# Fitting a Helical Minibinder to an Acyl-CoA Thioesterase

How can a small protein grip a surface where nonpolar side chains lie among charged ones? The site on this acyl-CoA thioesterase from Pseudomonadota mixes short stretches of strand with loops rich in arginine and lysine. A binder must cover the nonpolar groups without leaving nearby charges buried and unpaired.

Target sequence: MTGTEKISPNLWDYADPFTVSLSVDAADIDGLGHTNNVVYVRWCEQVAWAHSVSLGLDLSAYESLDRAMAITHSEYRYLQASRLSDEVTAATWIVRWDKRFTMERRFQIVRNSDGVSLLRGAQRFACIALQSGRPKRMPPEFVEGYGPAVREIEDLPPLG

Starting binder: QEFLSGLELADLKYEDTDEEVLAVFDKHPELKKAFEEFLQEGGTKKEFLEIMEELREIYRENQ

A model of the two together, with the target as the first chain:
Amino acid sequence: MTGTEKISPNLWDYADPFTVSLSVDAADIDGLGHTNNVVYVRWCEQVAWAHSVSLGLDLSAYESLDRAMAITHSEYRYLQASRLSDEVTAATWIVRWDKRFTMERRFQIVRNSDGVSLLRGAQRFACIALQSGRPKRMPPEFVEGYGPAVREIEDLPPLG
Amino acid sequence: QEFLSGLELADLKYEDTDEEVLAVFDKHPELKKAFEEFLQEGGTKKEFLEIMEELREIYRENQ
Repeated sequence: MTGTEKISPNLWDYADPFTVSLSVDAADIDGLGHTNNVVYVRWCEQVAWAHSVSLGLDLSAYESLDRAMAITHSEYRYLQASRLSDEVTAATWIVRWDKRFTMERRFQIVRNSDGVSLLRGAQRFACIALQSGRPKRMPPEFVEGYGPAVREIEDLPPLG
Repeated sequence: QEFLSGLELADLKYEDTDEEVLAVFDKHPELKKAFEEFLQEGGTKKEFLEIMEELREIYRENQ
């Protein structure tokens, strides 16, 4: 429709996503020629982890602090299929947190060729002590690391 | 090592006092310690139990 290519902020549900570029490989395809749904879940976890790493909160930081943000709930909407060799962009935002114990991410995966949304997702997290698995307060390093990336959204809509 | 044991969580109610919850935890010293620390760090009983139940559900789904 537009005659000019540009980065379109309207492609994404929210401003300023963290993104990774991914491709659909042969190992990702089911017997119907579509990307297996589990692949989309894996991509959401990949972009979330890449985002944490980019904020300085990598495995070494988790281990040294004995803290992790553990997924406590996840929800996904599979909107359209993708196929072998499709190029996709996975996006994440941290959209809610209490600065202490809990955090929520949203996800959107789009096909690069036409900008169509393939998946929307949500993950909720709780901070845990890594060795015990028990709930524990975010250390200052998590508050400082995640804080600049958090985009709290008033009246955050249900995943739809 | 089952902080998500159905027996321990099934004995807890959101309306129970902090002392009543701690008494249920008497048989589980690592869980009791985690709960006491969580309260000291500004958490609530309700928050602790909700997080624990959600972690339990995720753990069971991944088995």

All structures and binding outcomes here are computed, not measured in the laboratory.

The 63-residue binder initially docks through helices 3 and 4. Its F38, F48, I51 and M52 gather around target P135, while its glutamates pair with target R100, R124 and K136. Each candidate is compared with the parent, the best design so far. Below, residues numbered above 63 always belong to the target, and the rest to the binder.

## 1. I58A

The sequence containing I58A is predicted to bind more tightly and becomes the parent. In helix 4, alanine keeps the isoleucine's contact with target T72, and L55 now reaches target I128. The smaller side chain may let the helix settle more snugly against the strands.

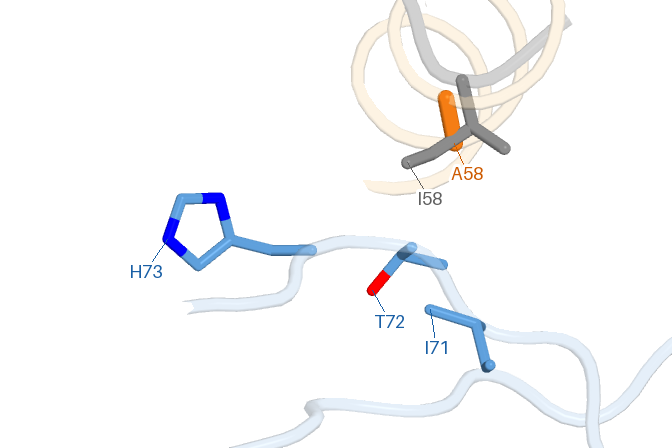
I58A beside target I71, T72 and H73, with the old side chain gray, the new one orange and target residues blue. Dashes in these pictures mark polar contacts in a single prediction; the description keeps to bonds found in a majority of the models.

## 2. K33E and L49E

Versus the parent, the K33E/L49E variant is probably a far weaker binder and is discarded. Neither K33 in helix 3 nor L49 in helix 4 has a steady hold on the target, yet the candidate has no reliably predicted placement. Lost contacts do not explain this; the added negative charge may disturb the binder itself.

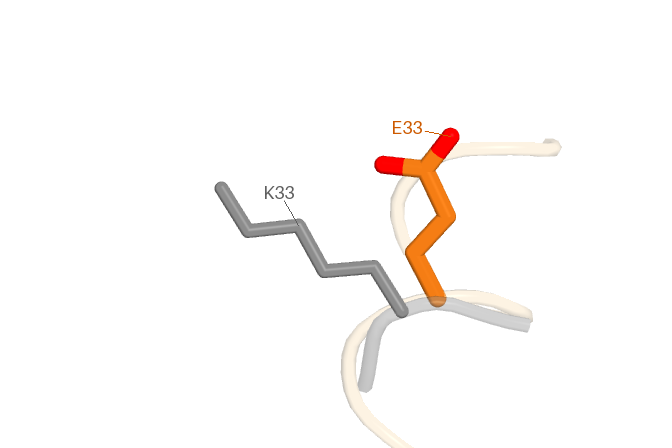
K33E overlaid on the parent's pose, with no target residue near enough to draw.

## 3. E41D and E54P

The E41D/E54P variant is dropped, with much worse predicted binding. The shorter aspartate retains a backbone hydrogen bond to target R137 but loses the salt bridge to K136. Proline still touches target T72 but forfeits the hydrogen bond to it and the salt bridge to R124. It may also distort helix 4, where A58 loses contact with T72.

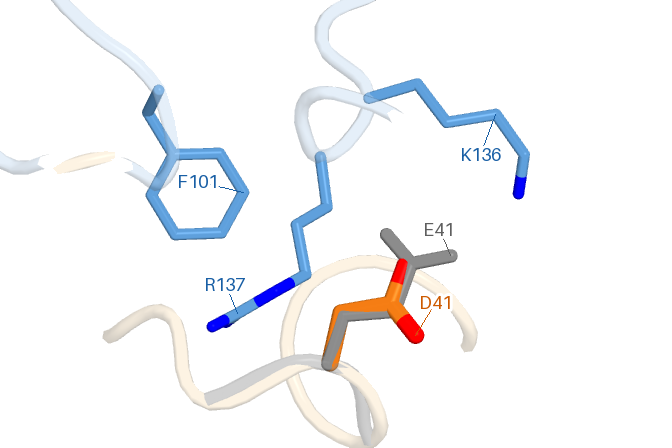
E41D beside target F101, K136 and R137.

## 4. F38L and M52E

Introduced together, F38L and M52E severely compromise the predicted affinity, so the parent stays. F38 in helix 3 normally rests against target F101 and P135, and M52 in helix 4 against R134 and P135. The candidate finds no dependable docking position. Shrinking one nonpolar side chain and charging another plausibly breaks up the cluster around the proline.

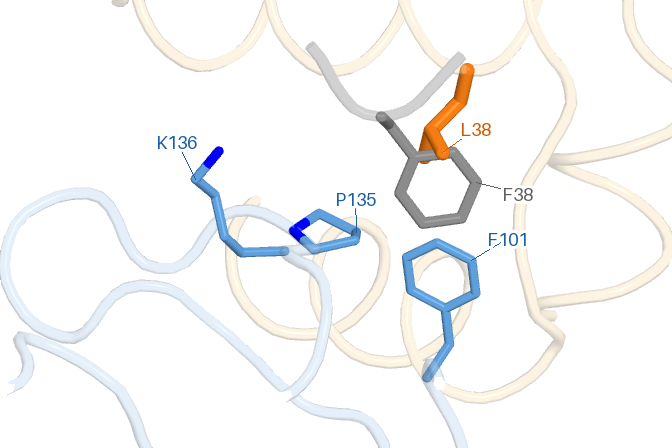
F38L overlaid on the parent's pose, beside target F101, P135 and K136.

## 5. F38Y and E54R

Modelling says F38Y with E54R greatly weakens the interface, and the pair is rejected. Tyrosine adds a hydroxyl to the ring that contacts target F101 and P135. Arginine replaces the partner of target R124 with a like charge. Either could be responsible, but the predicted complex is too uncertain to show new contacts.

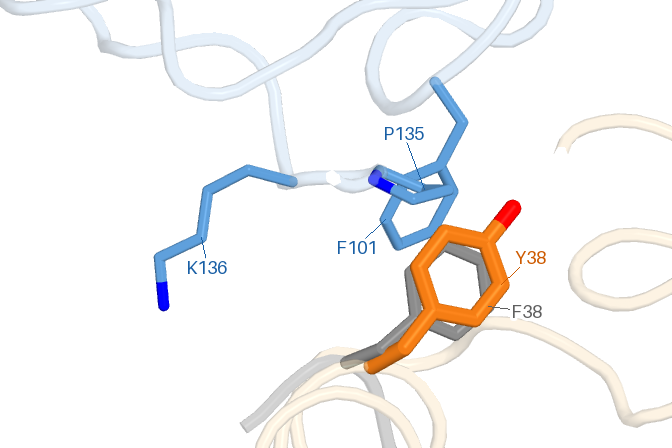
F38Y beside target F101, P135 and K136.

## 6. D16S, E50K and L55M

The sequence containing D16S, E50K and L55M is predicted to bind more tightly, and all three are carried forward. Loop position 16 and helix 4 position 50 lack steady target contacts before and after. M55 keeps the leucine's contacts with target I128 and P135 but gives up T72, while I51 gains T102. Flexible methionine may ease the packing, although its contribution is not isolated.

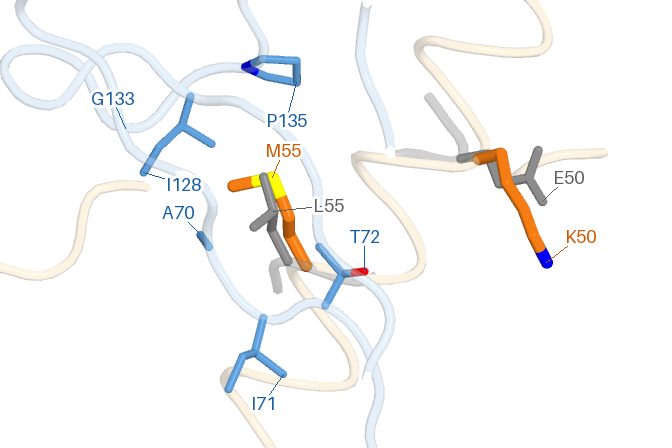
L55M and E50K with target A70, I71, T72, I128, G133 and P135.

## 7. Q1N and L31F

Versus the parent, the Q1N/L31F variant is probably the stronger binder and replaces it. Unlike the glutamine, N1 engages the target, hydrogen-bonding to the backbone of Q131 and S132. In helix 1, F3 gains contacts with target R134 and P135, and L4 with S132. Meanwhile, position 31 in helix 3 lets go of R134, and M55 of I128. Recruiting the amino terminus seems to outweigh these losses.

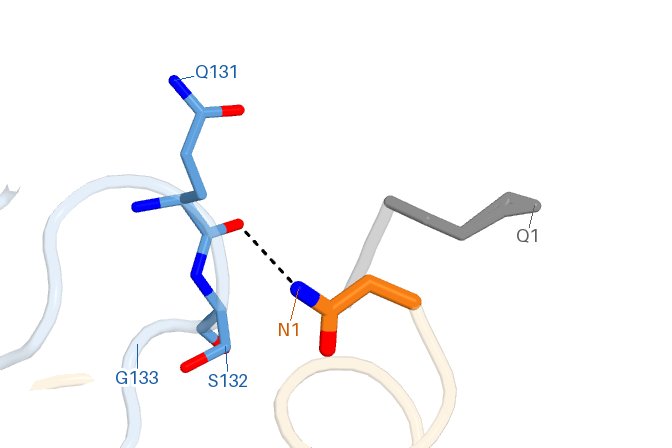
Q1N beside target Q131, S132 and G133, with the old binder overlaid on the new pose.

## 8. F3Y and G43S

The F3Y/G43S variant is set aside, with far worse predicted binding and no trustworthy bound arrangement. In the parent, F3 lies against target G133, R134 and P135, where a hydroxyl may be hard to accommodate. G43 only grazes target R100 and F101, but serine may restrict the loop between helices 3 and 4.

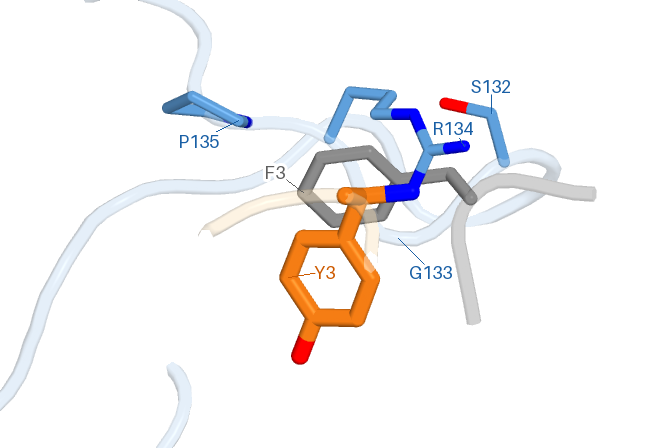
F3Y beside target S132, G133, R134 and P135.

## 9. L9N and K33A

Introduced into the binder, L9N and K33A improve the predicted affinity and are retained. Position 9 in helix 1 stays clear of the target. K33 by now leans against target R134, which alanine merely brushes, so removing a positive charge beside the arginine may help. The contacts offer little further explanation, since L4 loses S132 and G133, and M55 loses P135.

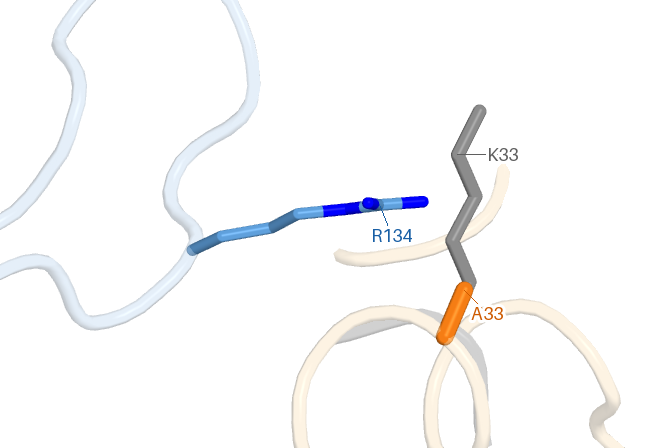
K33A beside target R134.

## 10. E37D and E54N

Modelling says E37D with E54N weakens the interface, leaving the parent in place. In helix 3, E37 forms salt bridges with target R134 and K136, which the shorter aspartate scarcely reaches. N54 still contacts target T72 but loses the hydrogen bond to it and the salt bridge to R124. M55 regains P135, apparently too little to compensate.

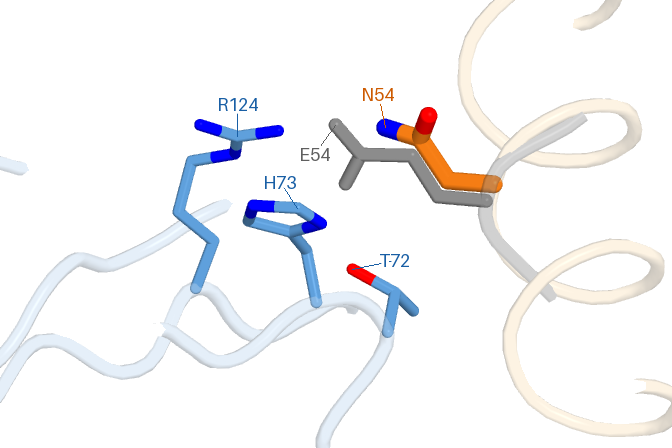
E54N beside target T72, H73 and R124.

## 11. E37D and E54T

The sequence containing E37D and E54T is predicted to bind far more loosely and is discarded. The same salt bridges disappear, and T54 hardly meets target T72. F48 also loses P135, despite added packing by L4 and M55. This candidate differs from the last only at position 54, so threonine appears the poorer replacement, perhaps because its branched side chain is less suited to a helix.

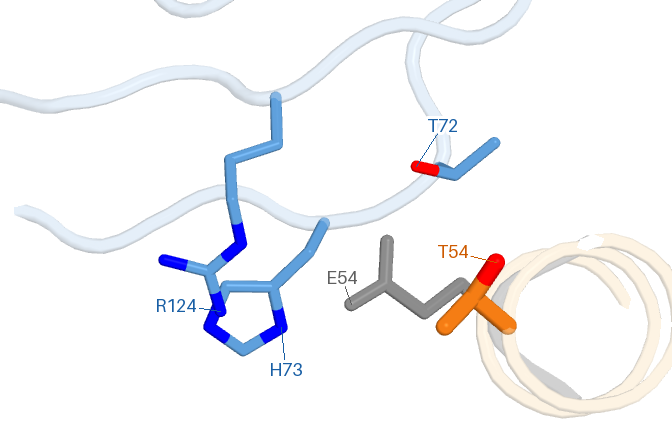
E54T beside target T72, H73 and R124.

## 12. F3L and A33I

Versus the parent, the F3L/A33I variant is probably the weaker binder and is not kept. Leucine retains target R134 but loses G133 and P135, which the broader ring covers. Isoleucine presses against R134 more than alanine does. Extra contact there seemingly cannot replace the ring's coverage, though the isoleucine could itself be unfavorable.

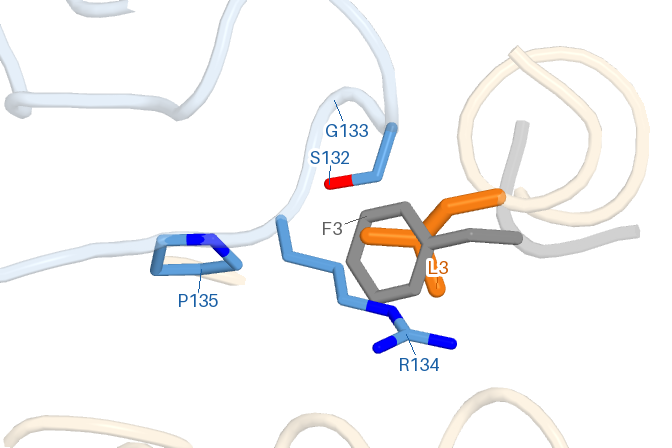
F3L beside target S132, G133, R134 and P135.

## 13. F3Y, E30D and F48L

The F3Y/E30D/F48L variant is rejected, with much worse predicted binding. Y3 keeps the contacts with target G133, R134 and P135. Position 30 in helix 3 remains at the fringe of R134, and L48 in helix 4 still meets P135. Only M52 loses its contact with that proline. So small a change does not account well for so large a decline.

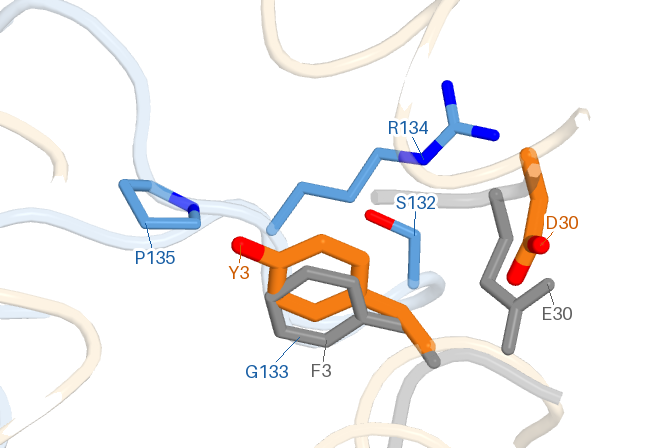
F3Y and E30D with target S132, G133, R134 and P135.

## 14. E41R and M55E

Introduced together, E41R and M55E severely compromise the predicted affinity, and neither is kept. E41 pairs with target K136 and hydrogen-bonds to the R137 backbone, so arginine would put a positive charge among positive neighbors. M55 lies loosely near target T72, I128, G133 and P135, a largely nonpolar setting for glutamate. No convincing docking geometry emerges to separate these effects.

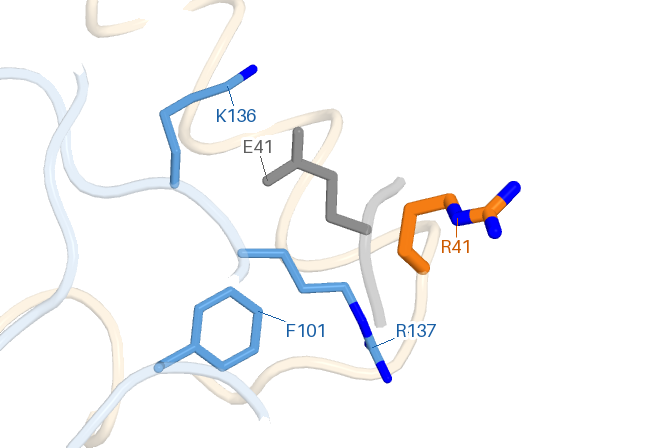
E41R overlaid on the parent's pose, beside target F101, K136 and R137.

## 15. L22Q and F31L

Modelling says L22Q with F31L strengthens the interface, and this candidate becomes the parent. Neither position 22 in helix 2 nor position 31 contacts the target steadily, before or after. M55 regains target I128, while N1 loses its hydrogen bond to Q131. The benefit is presumably indirect, and the return to leucine suggests that F31 is dispensable.

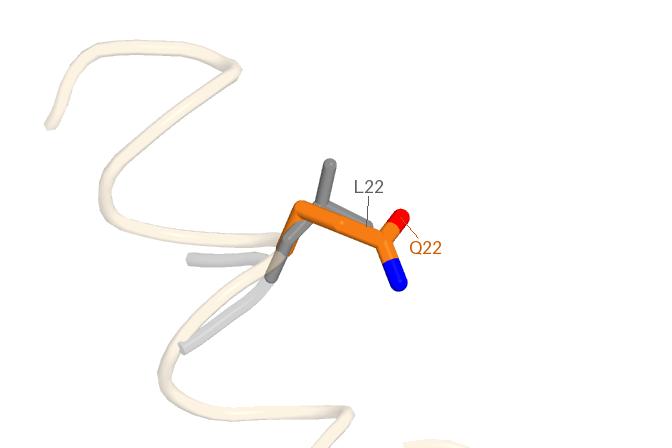
L22Q, with no target residue near enough to draw.

## 16. E37A, F38H and A58L

The sequence containing E37A, F38H and A58L is predicted to bind far more loosely and is dropped. Alanine abolishes the salt bridges to target R134 and K136. Histidine keeps F101 but loses P135. Leucine adds I71 to its contact with T72, yet F48 and M52 leave P135, and M55 leaves I128. The nonpolar cluster appears to loosen, with no single substitution clearly responsible.

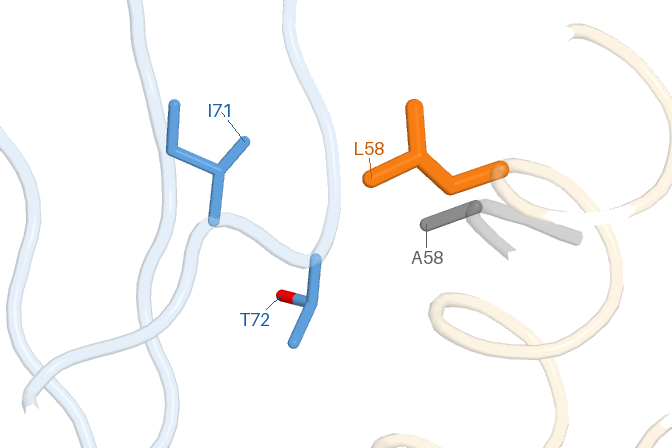
A58L beside target I71 and T72.

## What this target wants from a binder

The best design is candidate 15, which carries Q1N, L9N, D16S, L22Q, K33A, E50K, L55M and I58A. It is predicted to bind far better than the starting design, with a confidently modelled interface.

Final binder: NEFLSGLENADLKYESTDEEVQAVFDKHPELKAAFEEFLQEGGTKKEFLKIMEEMREAYRENQ

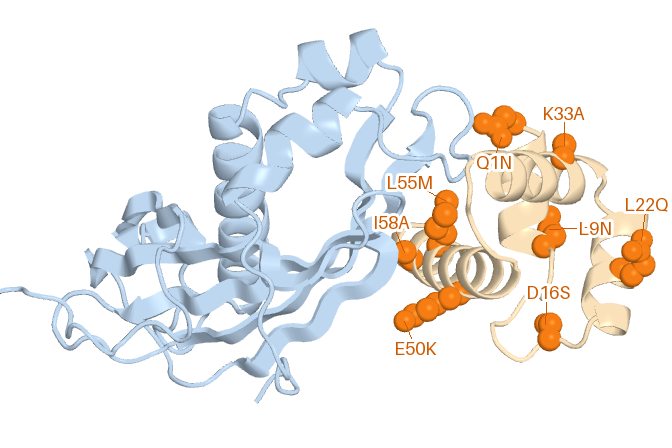
The final complex, with the target pale blue, the binder pale orange and side chains that differ from the start as orange spheres.

The predictions favor a nonpolar cluster around target P135, built from binder F3, F38, F48, I51 and M52, with F38 also covering target F101. Around it, they favor glutamates long enough to reach the target's positive charges: E37 for R134 and K136, E41 for K136, and E54 for R124. E47 pairs with R100, although it is never varied here.

At the edges, the favored design uses N1 to hydrogen-bond to the target S132 backbone, M55 to cover T72 and I128, and small alanines at 33 and 58. Only the preference for alanine over isoleucine at 58 rests on a lone substitution; the other preferences are inferred from combinations.

The predictions argue against shortening, neutralizing or reversing the charge of the glutamates at 37, 41 and 54. They also disfavor replacing the interface phenylalanines with smaller or more polar residues, placing charge at 52 or 55, and putting proline in helix 4.